Client: What surface does my minibinder cover on this DUF433 domain-containing protein from Anaerolineae bacterium?

Target: MSRETEYFSMTYIERKPNTTMYRVKGKGVTVAFLVDYIDDPEWPVARIAKAYGLTPAEIHAAWAFYYDHQAEIDEARRRNHEFYESLPSYREYFERKQRETNNEERSEER

Starting binder: MDKIIKKVLAFLFSRKPSSPEELFRDMFSKFDELGLTDTQSAKVLFIYFETIASKKLAKEFKEPIE

Predicted structure:
């Protein structure tokens, strides 16, 4: 048998069926979210890892994946930004959702 | 990018709320404490529920209640 260079691959990034976001496998944190931390002097990798329950390998893998898919992920980030700027106050929406949940729990207890 | 949003997200990720009511209370209290705009608050809410919170809550956030 010939002696060949060994190649290794590791799977860090997933996208579940019928979804559009790339995520760290098993953690749910998106690649697009971690892109906002690239080159942030206040957020070295160790701080990101501690804050979000990630390993340095997962963070670097997310960034590596981003650089291989920049156009797609930057477009998604742009669309998300436009969406956030177009929305009315989320406070009223979530406070209404909270009241609806409390009422349902009260009804179920009876 | 937005340094205040990163601080808020890290804070929220460290919380262990025992109920959805406590979660939203923690969120809006922090938003008020740090003076987040509506756009900043919306971004925090979407990122939190899309990336790091229960998938059930993130789905409800994307879809209206019947």
């Amino acid at each position: 048998m010939s002696r060949e260079t060994e190649y290794f691959s590791m799977t860090y990034i997933e996208r579940k069926p019928n979804t559009t976001m790339y995520r760290v496998k098993g953690k749910g944190v998106t690649v697009a979210f971690l892109v906002d931390y690239i080159d942030d002097p206040e957020w070295p990798v160790a701080r990101i890892a501690k804050a979000y329950g990630l390993t340095p390998a997962e963070i670097h893998a997310a960034w590596a994946f981003y650089y291989d898919h920049q156009a797609e992920i930057d477009e998604a980030r742009r669309r998300n930004h436009e969406f956030y700027e177009s929305l009315p106050s989320y406070r009223e929406y979530f406070e209404r959702k909270q009241r609806e949940t409390n009422n349902e729990e009260r009804s179920e207890e009876r | 990018m937005d340094k205040i949003i990163k601080k808020v997200l890290a804070f929220l990720f460290s919380r262990k709320p025992s109920s959805p009511e406590e979660l939203f209370r923690d969120m809006f209290s922090k938003f008020d404490e740090l003076g987040l705009t509506d756009t900043q608050s919306a971004k925090v809410l979407f990122i939190y529920f899309e990336t790091i919170a229960s998938k059930k809550l993130a789905k409800e956030f994307k879809e209206p209640i019947e």

Consultant: It spans two aromatic patches edged with charged residues. Binder helix 1 lies against the target's Phe33, Tyr37, Trp43 and Tyr52, while helices 2 to 4 gather around its Phe83, Tyr84, Tyr90 and Phe94. All structures and effects here come from computed models, not measurements.

Client: How does F13E/F61Y/I65A change predicted affinity?

Consultant: It probably lowers it sharply, and the mutant cannot be placed reliably. In the baseline, binder Phe13 rests on target Tyr52 and binder Phe61 on target Phe94; Ile65 has no lasting partner. Replacing a ring with a charge may be costly, but the substitutions cannot be separated.

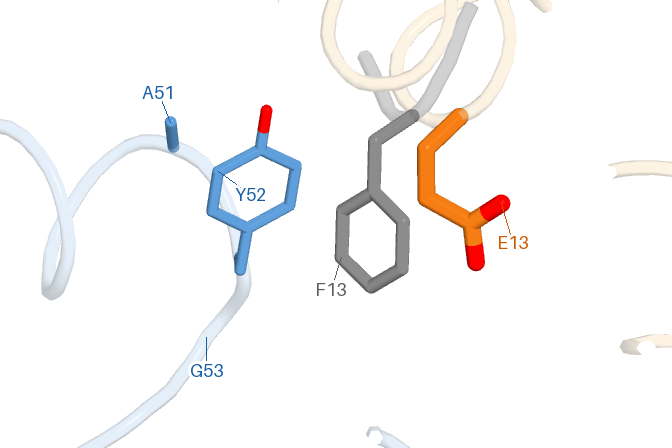
F13E overlaid on the baseline pose near target Tyr52, with the old side chain gray, the new one orange and target residues blue. Dashes in these pictures mark polar contacts in a single prediction; the text goes by what most predictions agree on, which may be fewer bonds.

Client: Would K3M/P20K/F49L hurt how the binder sticks?

Consultant: No, likely no real effect, so the baseline stays. Binder position 3 loses its salt bridge to target Glu42, position 49 loses target Phe94, and position 20 remains unengaged. Neither lost contact seems essential.

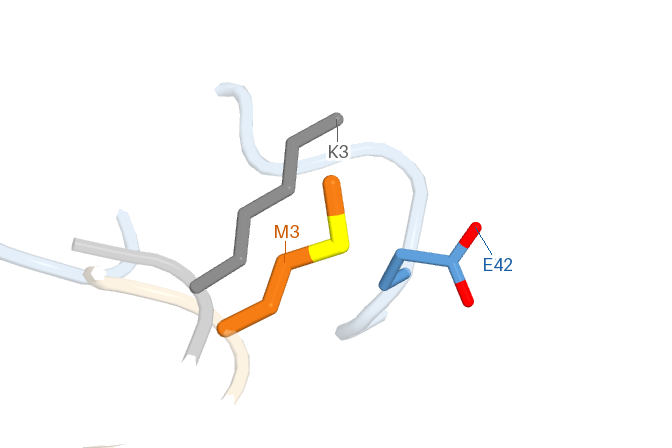
K3M beside target Glu42.

Client: How does A10S/F46Q/T51S affect the favourability of binding?

Consultant: It is predicted to fall steeply, leaving no dependable arrangement. The binder's Ala10, Phe46 and Thr51 lie against target Trp43, Phe83/Tyr84 and Thr30, respectively. Each replacement is more polar, which plausibly weakens that packing.

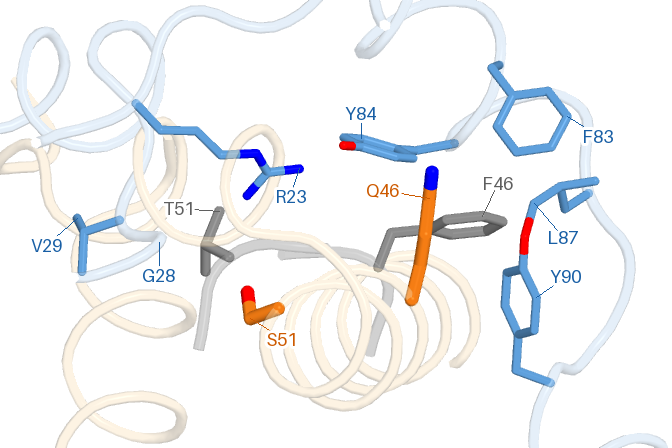
T51S and F46Q overlaid on the baseline pose near target Val29, Phe83 and Tyr84.

Client: Might F46Q alone be expected to bind more poorly?

Consultant: Yes, poorer binding is expected, though less severely than with all three. The pose is uncertain, but a flexible amide presumably cannot replace the binder's flat ring against target Phe83 and Tyr84.

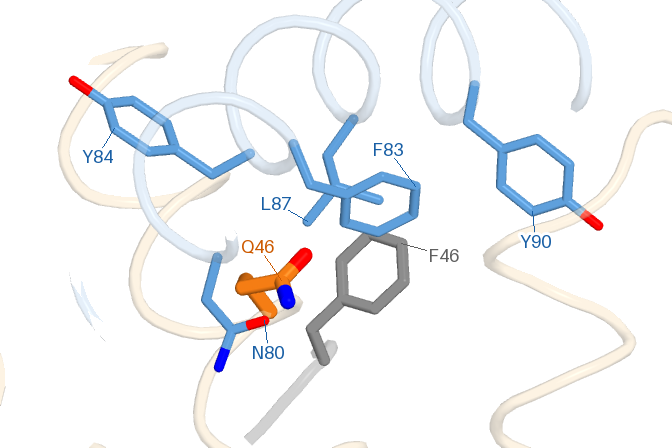
F46Q near target Phe83, Tyr84, Leu87 and Tyr90.

Client: What do you predict for complex formation with K6M/E21Q/E60D?

Consultant: It should be strongly disfavoured, with no trustworthy pose. Binder Lys6 packs against target Asp36, Tyr37 and Trp43 and forms a salt bridge with Asp40, which methionine cannot do. Binder Glu21 touches target Gln98 and binder Glu60 pairs with target Lys97, so altering those may contribute too.

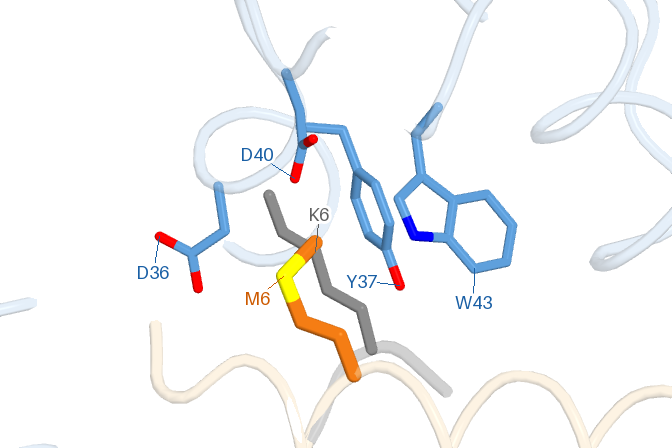
K6M among target Asp36, Tyr37, Asp40 and Trp43.

Client: Is F28L/A42E/E50Y predicted to bind more tightly, and so worth synthesizing?

Consultant: No, it is predicted to bind far worse, and its placement is unresolved. Binder Phe28 loses the ring that meets target Arg91 and Phe94, Ala42 becomes charged beside target Tyr90, and Glu50 gives up the charge that pairs with target Arg23. Any could be responsible.

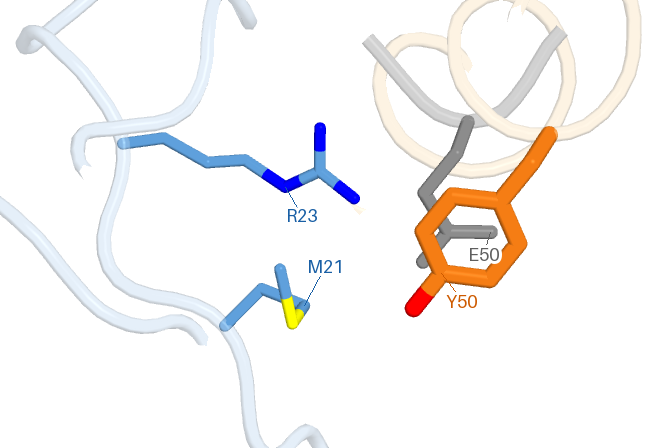
E50Y overlaid on the baseline pose near target Met21 and Arg23.

Client: What does F28W/D38Y/T51V do to modelled affinity?

Consultant: It probably lowers it. The binder gains bulk where it meets target Arg91, Phe94 and Ser89, and loses a hydroxyl beside target Thr30. Without a credible pose, crowding is only a guess.

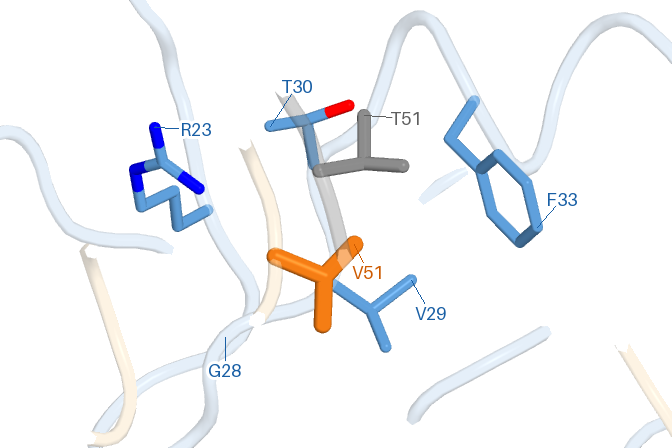
T51V near target Val29, Thr30 and Phe33.

Client: Would T39K hurt binding?

Consultant: No, it is predicted to help, and it becomes the baseline. Binder Thr39 packs against target Tyr84 and Glu85, whereas the longer lysine hydrogen-bonds to the Glu85 backbone. The binder shifts, bringing its Phe28 and Ser41 onto target Tyr90 while losing its Asp32 salt bridge to target Arg91. The new bond and repositioning apparently outweigh the losses.

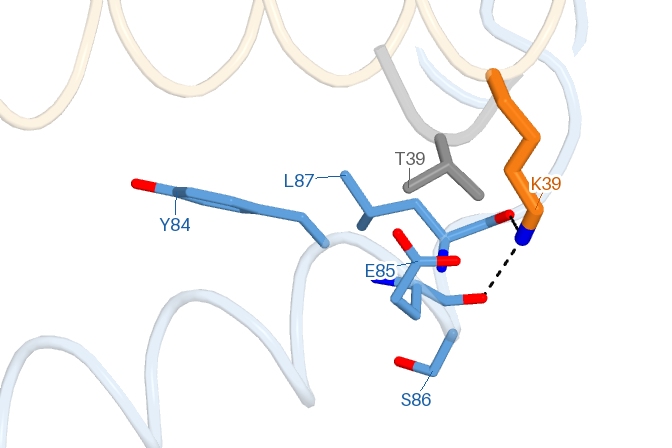
T39K beside target Tyr84 and Glu85.

Client: How does binding favourability respond to K3D/K43R/I52P?

Consultant: It is expected to drop greatly, and no convincing pose emerges. Aspartate at binder position 3 could repel target Glu42, arginine at 43 alters the contact with target Tyr84, and proline may distort the binder loop where Ile52 meets target Phe33.

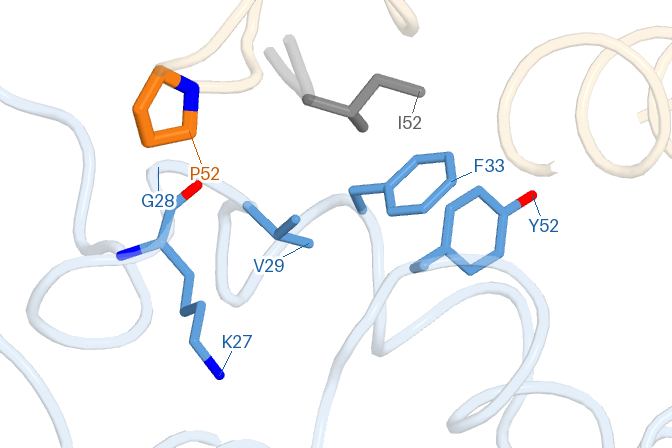
I52P overlaid on the baseline pose near target Val29 and Phe33.

Client: Might E21N/F24L/I52M be expected to bind more poorly?

Consultant: Yes, weaker binding is expected. Binder position 21 has no firm contact either way, but Leu24 only grazes target Phe94, and Met52 lets go of target Phe33. The pose moves, and reduced packing on both aromatic patches may explain the decline.

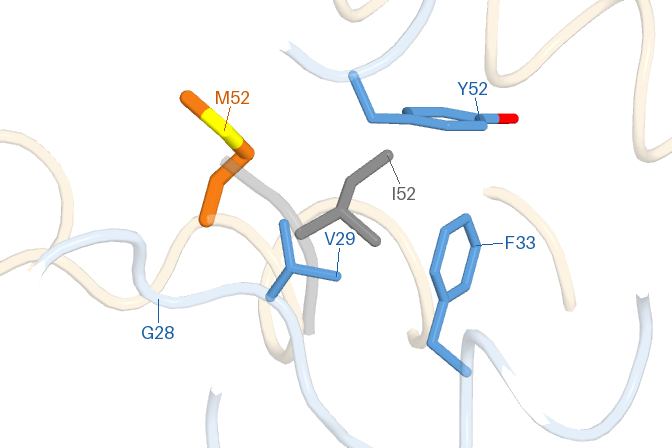
I52M near target Val29, Phe33 and Tyr52.

Client: What happens to complex formation with L45M/F46H/T51N?

Consultant: It is predicted to be strongly favoured, making this the baseline. As the pose shifts, binder position 45 moves from target Tyr93 to Tyr90 and Phe94. Binder His46 keeps a ring against target Phe83, Tyr84 and Leu87, as glutamine could not.

Binder Thr51 has only backbone-mediated bonds, to target Arg23 and Thr30. Asn51 hydrogen-bonds to Thr30's side chain and backbone, pairs backbones with Val29, and packs on Val29 and Phe33. Binder Glu50 also gains target Met21 and a hydrogen bond to Tyr84. This network looks valuable, though credit belongs to the whole set.

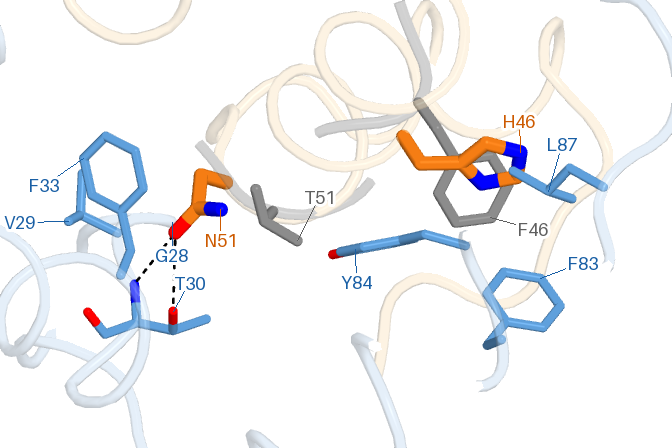
T51N and F46H with target Val29, Thr30, Phe33, Phe83, Tyr84 and Leu87.

Client: Is K6D/A42I/E50M worth making?

Consultant: No, it is expected to bind much worse, and its position is unreliable. Binder Asp6 would face the target's acidic Asp36 and Asp40, Ile42 may crowd target Leu87, and Met50 cannot reproduce glutamate's hydrogen bond to target Tyr84.

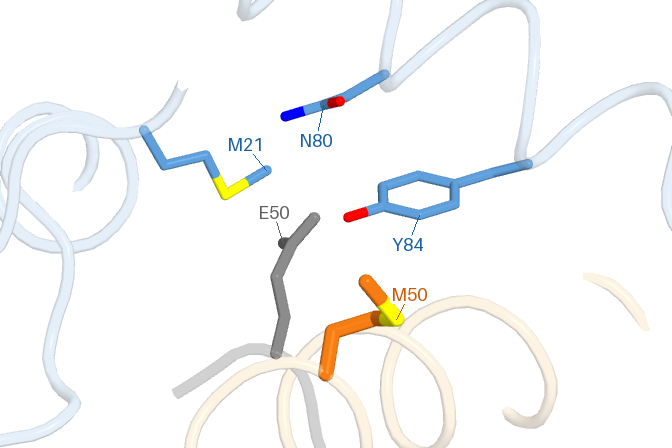
E50M overlaid on the baseline pose near target Met21 and Tyr84.

Client: How does I65L change computed affinity?

Consultant: It probably leaves it unchanged. Neither side chain holds a lasting target contact, and the baseline keeps isoleucine.

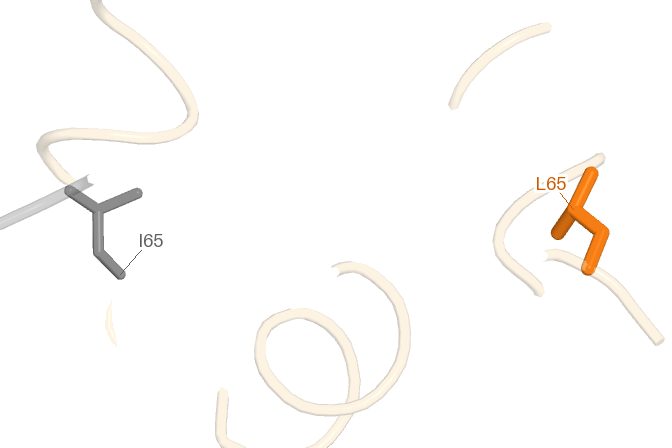
I65L with the old binder overlaid on the new pose and no target residue near enough to draw.

Client: Would M1I/E50Y/I65Q hurt?

Consultant: Yes, it's predicted to hurt badly. Binder Ile1 keeps target Asp36 but loses Phe33. Binder Tyr50 trades target Met21 and Tyr84 for a hydrogen bond to Lys97, and Gln65 bonds to target Thr20. Those gains seem insufficient, particularly as binder His46 leaves target Leu87 and Asn51 leaves target Val29.

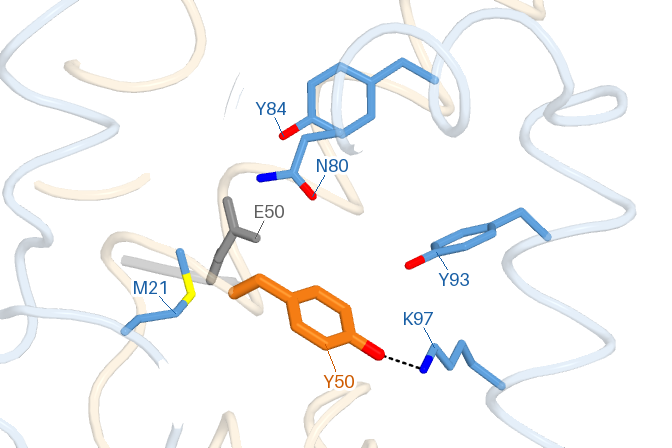
E50Y among target Met21, Tyr84, Tyr93 and Lys97.

Client: How is binding favourability affected by F13Y/E50M/E66M?

Consultant: It is predicted to go down. Binder Tyr13 adds a hydrogen bond to target Tyr52's backbone, but Met50 loses target Met21 and Tyr84, and Met66 loses target Thr19. The binder again releases target Leu87 and Val29, suggesting that its Glu50 helps seat helix 3.

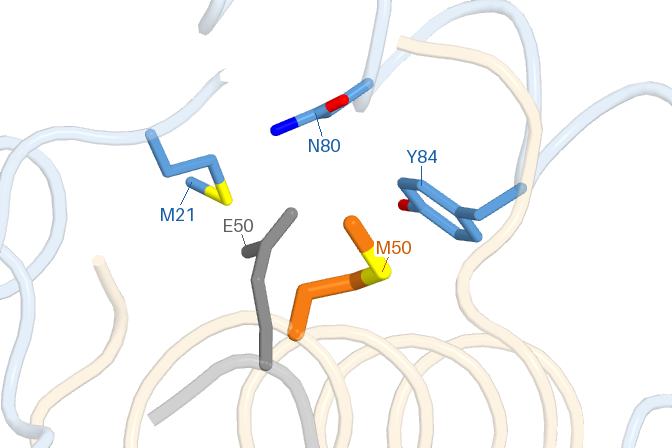
E50M near target Met21, Asn80 and Tyr84.

Client: Might S18Q/A53S/P64Y be expected to bind more poorly?

Consultant: No, it is expected to bind better, and it is kept. Binder position 18 stays unengaged, and 53 still just brushes target Gly28. Unlike proline, binder Tyr64 packs against target Tyr93, Phe94 and Lys97, while binder Arg25 gains Phe94 and Ile65 gains Tyr90. The added ring is the likeliest cause, though it is not tested alone.

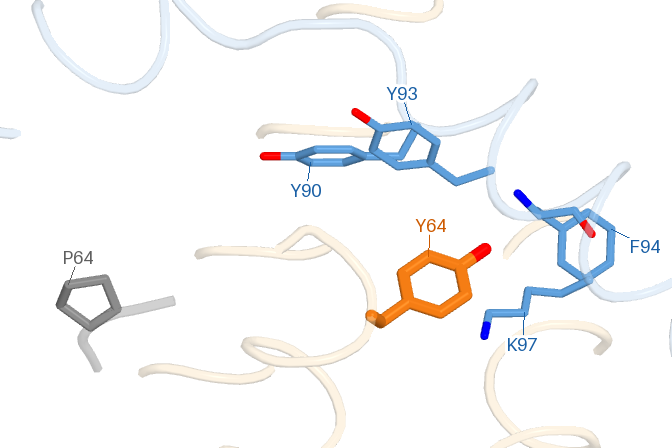
P64Y near target Tyr90, Tyr93, Phe94 and Lys97, with the old binder overlaid on the new pose.

Client: Which design is best overall?

Consultant: That last mutant, carrying S18Q/T39K/L45M/F46H/T51N/A53S/P64Y. It has a confidently modelled interface and is predicted to bind far better than the start.

Final binder: MDKIIKKVLAFLFSRKPQSPEELFRDMFSKFDELGLTDKQSAKVMHIYFENISSKKLAKEFKEYIE

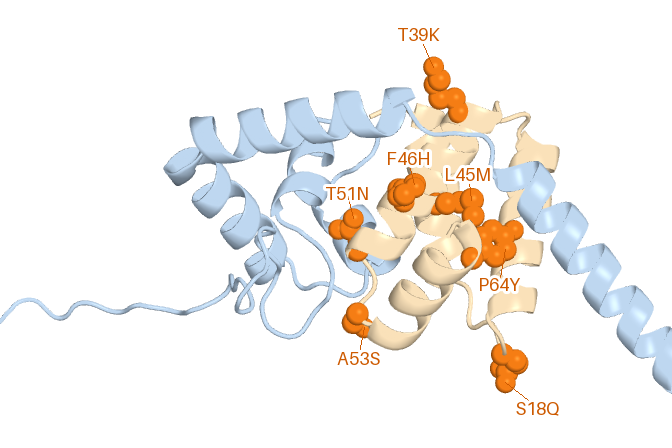
The final complex, with the target pale blue, the binder pale orange and side chains that differ from the start as orange spheres.

Client: So what does this target want from a binder?

Consultant: The predictions favour covering its aromatic patches while supplying well-placed hydrogen bonds. On the binder, that means a ring at 46 against target Phe83 and Tyr84, and Phe24, Phe28, Met45 and Tyr64 around target Tyr90 and Phe94. Favoured polar partners are Lys6 for target Asp40, Lys39 for the Glu85 backbone, Glu50 for Tyr84 and Asn51 for Thr30.

They argue against glutamine at binder position 46. More tentatively, since these changes come in groups, avoid acids at 3, 6 or 13, larger residues at 42, and tyrosine or methionine in place of Glu50.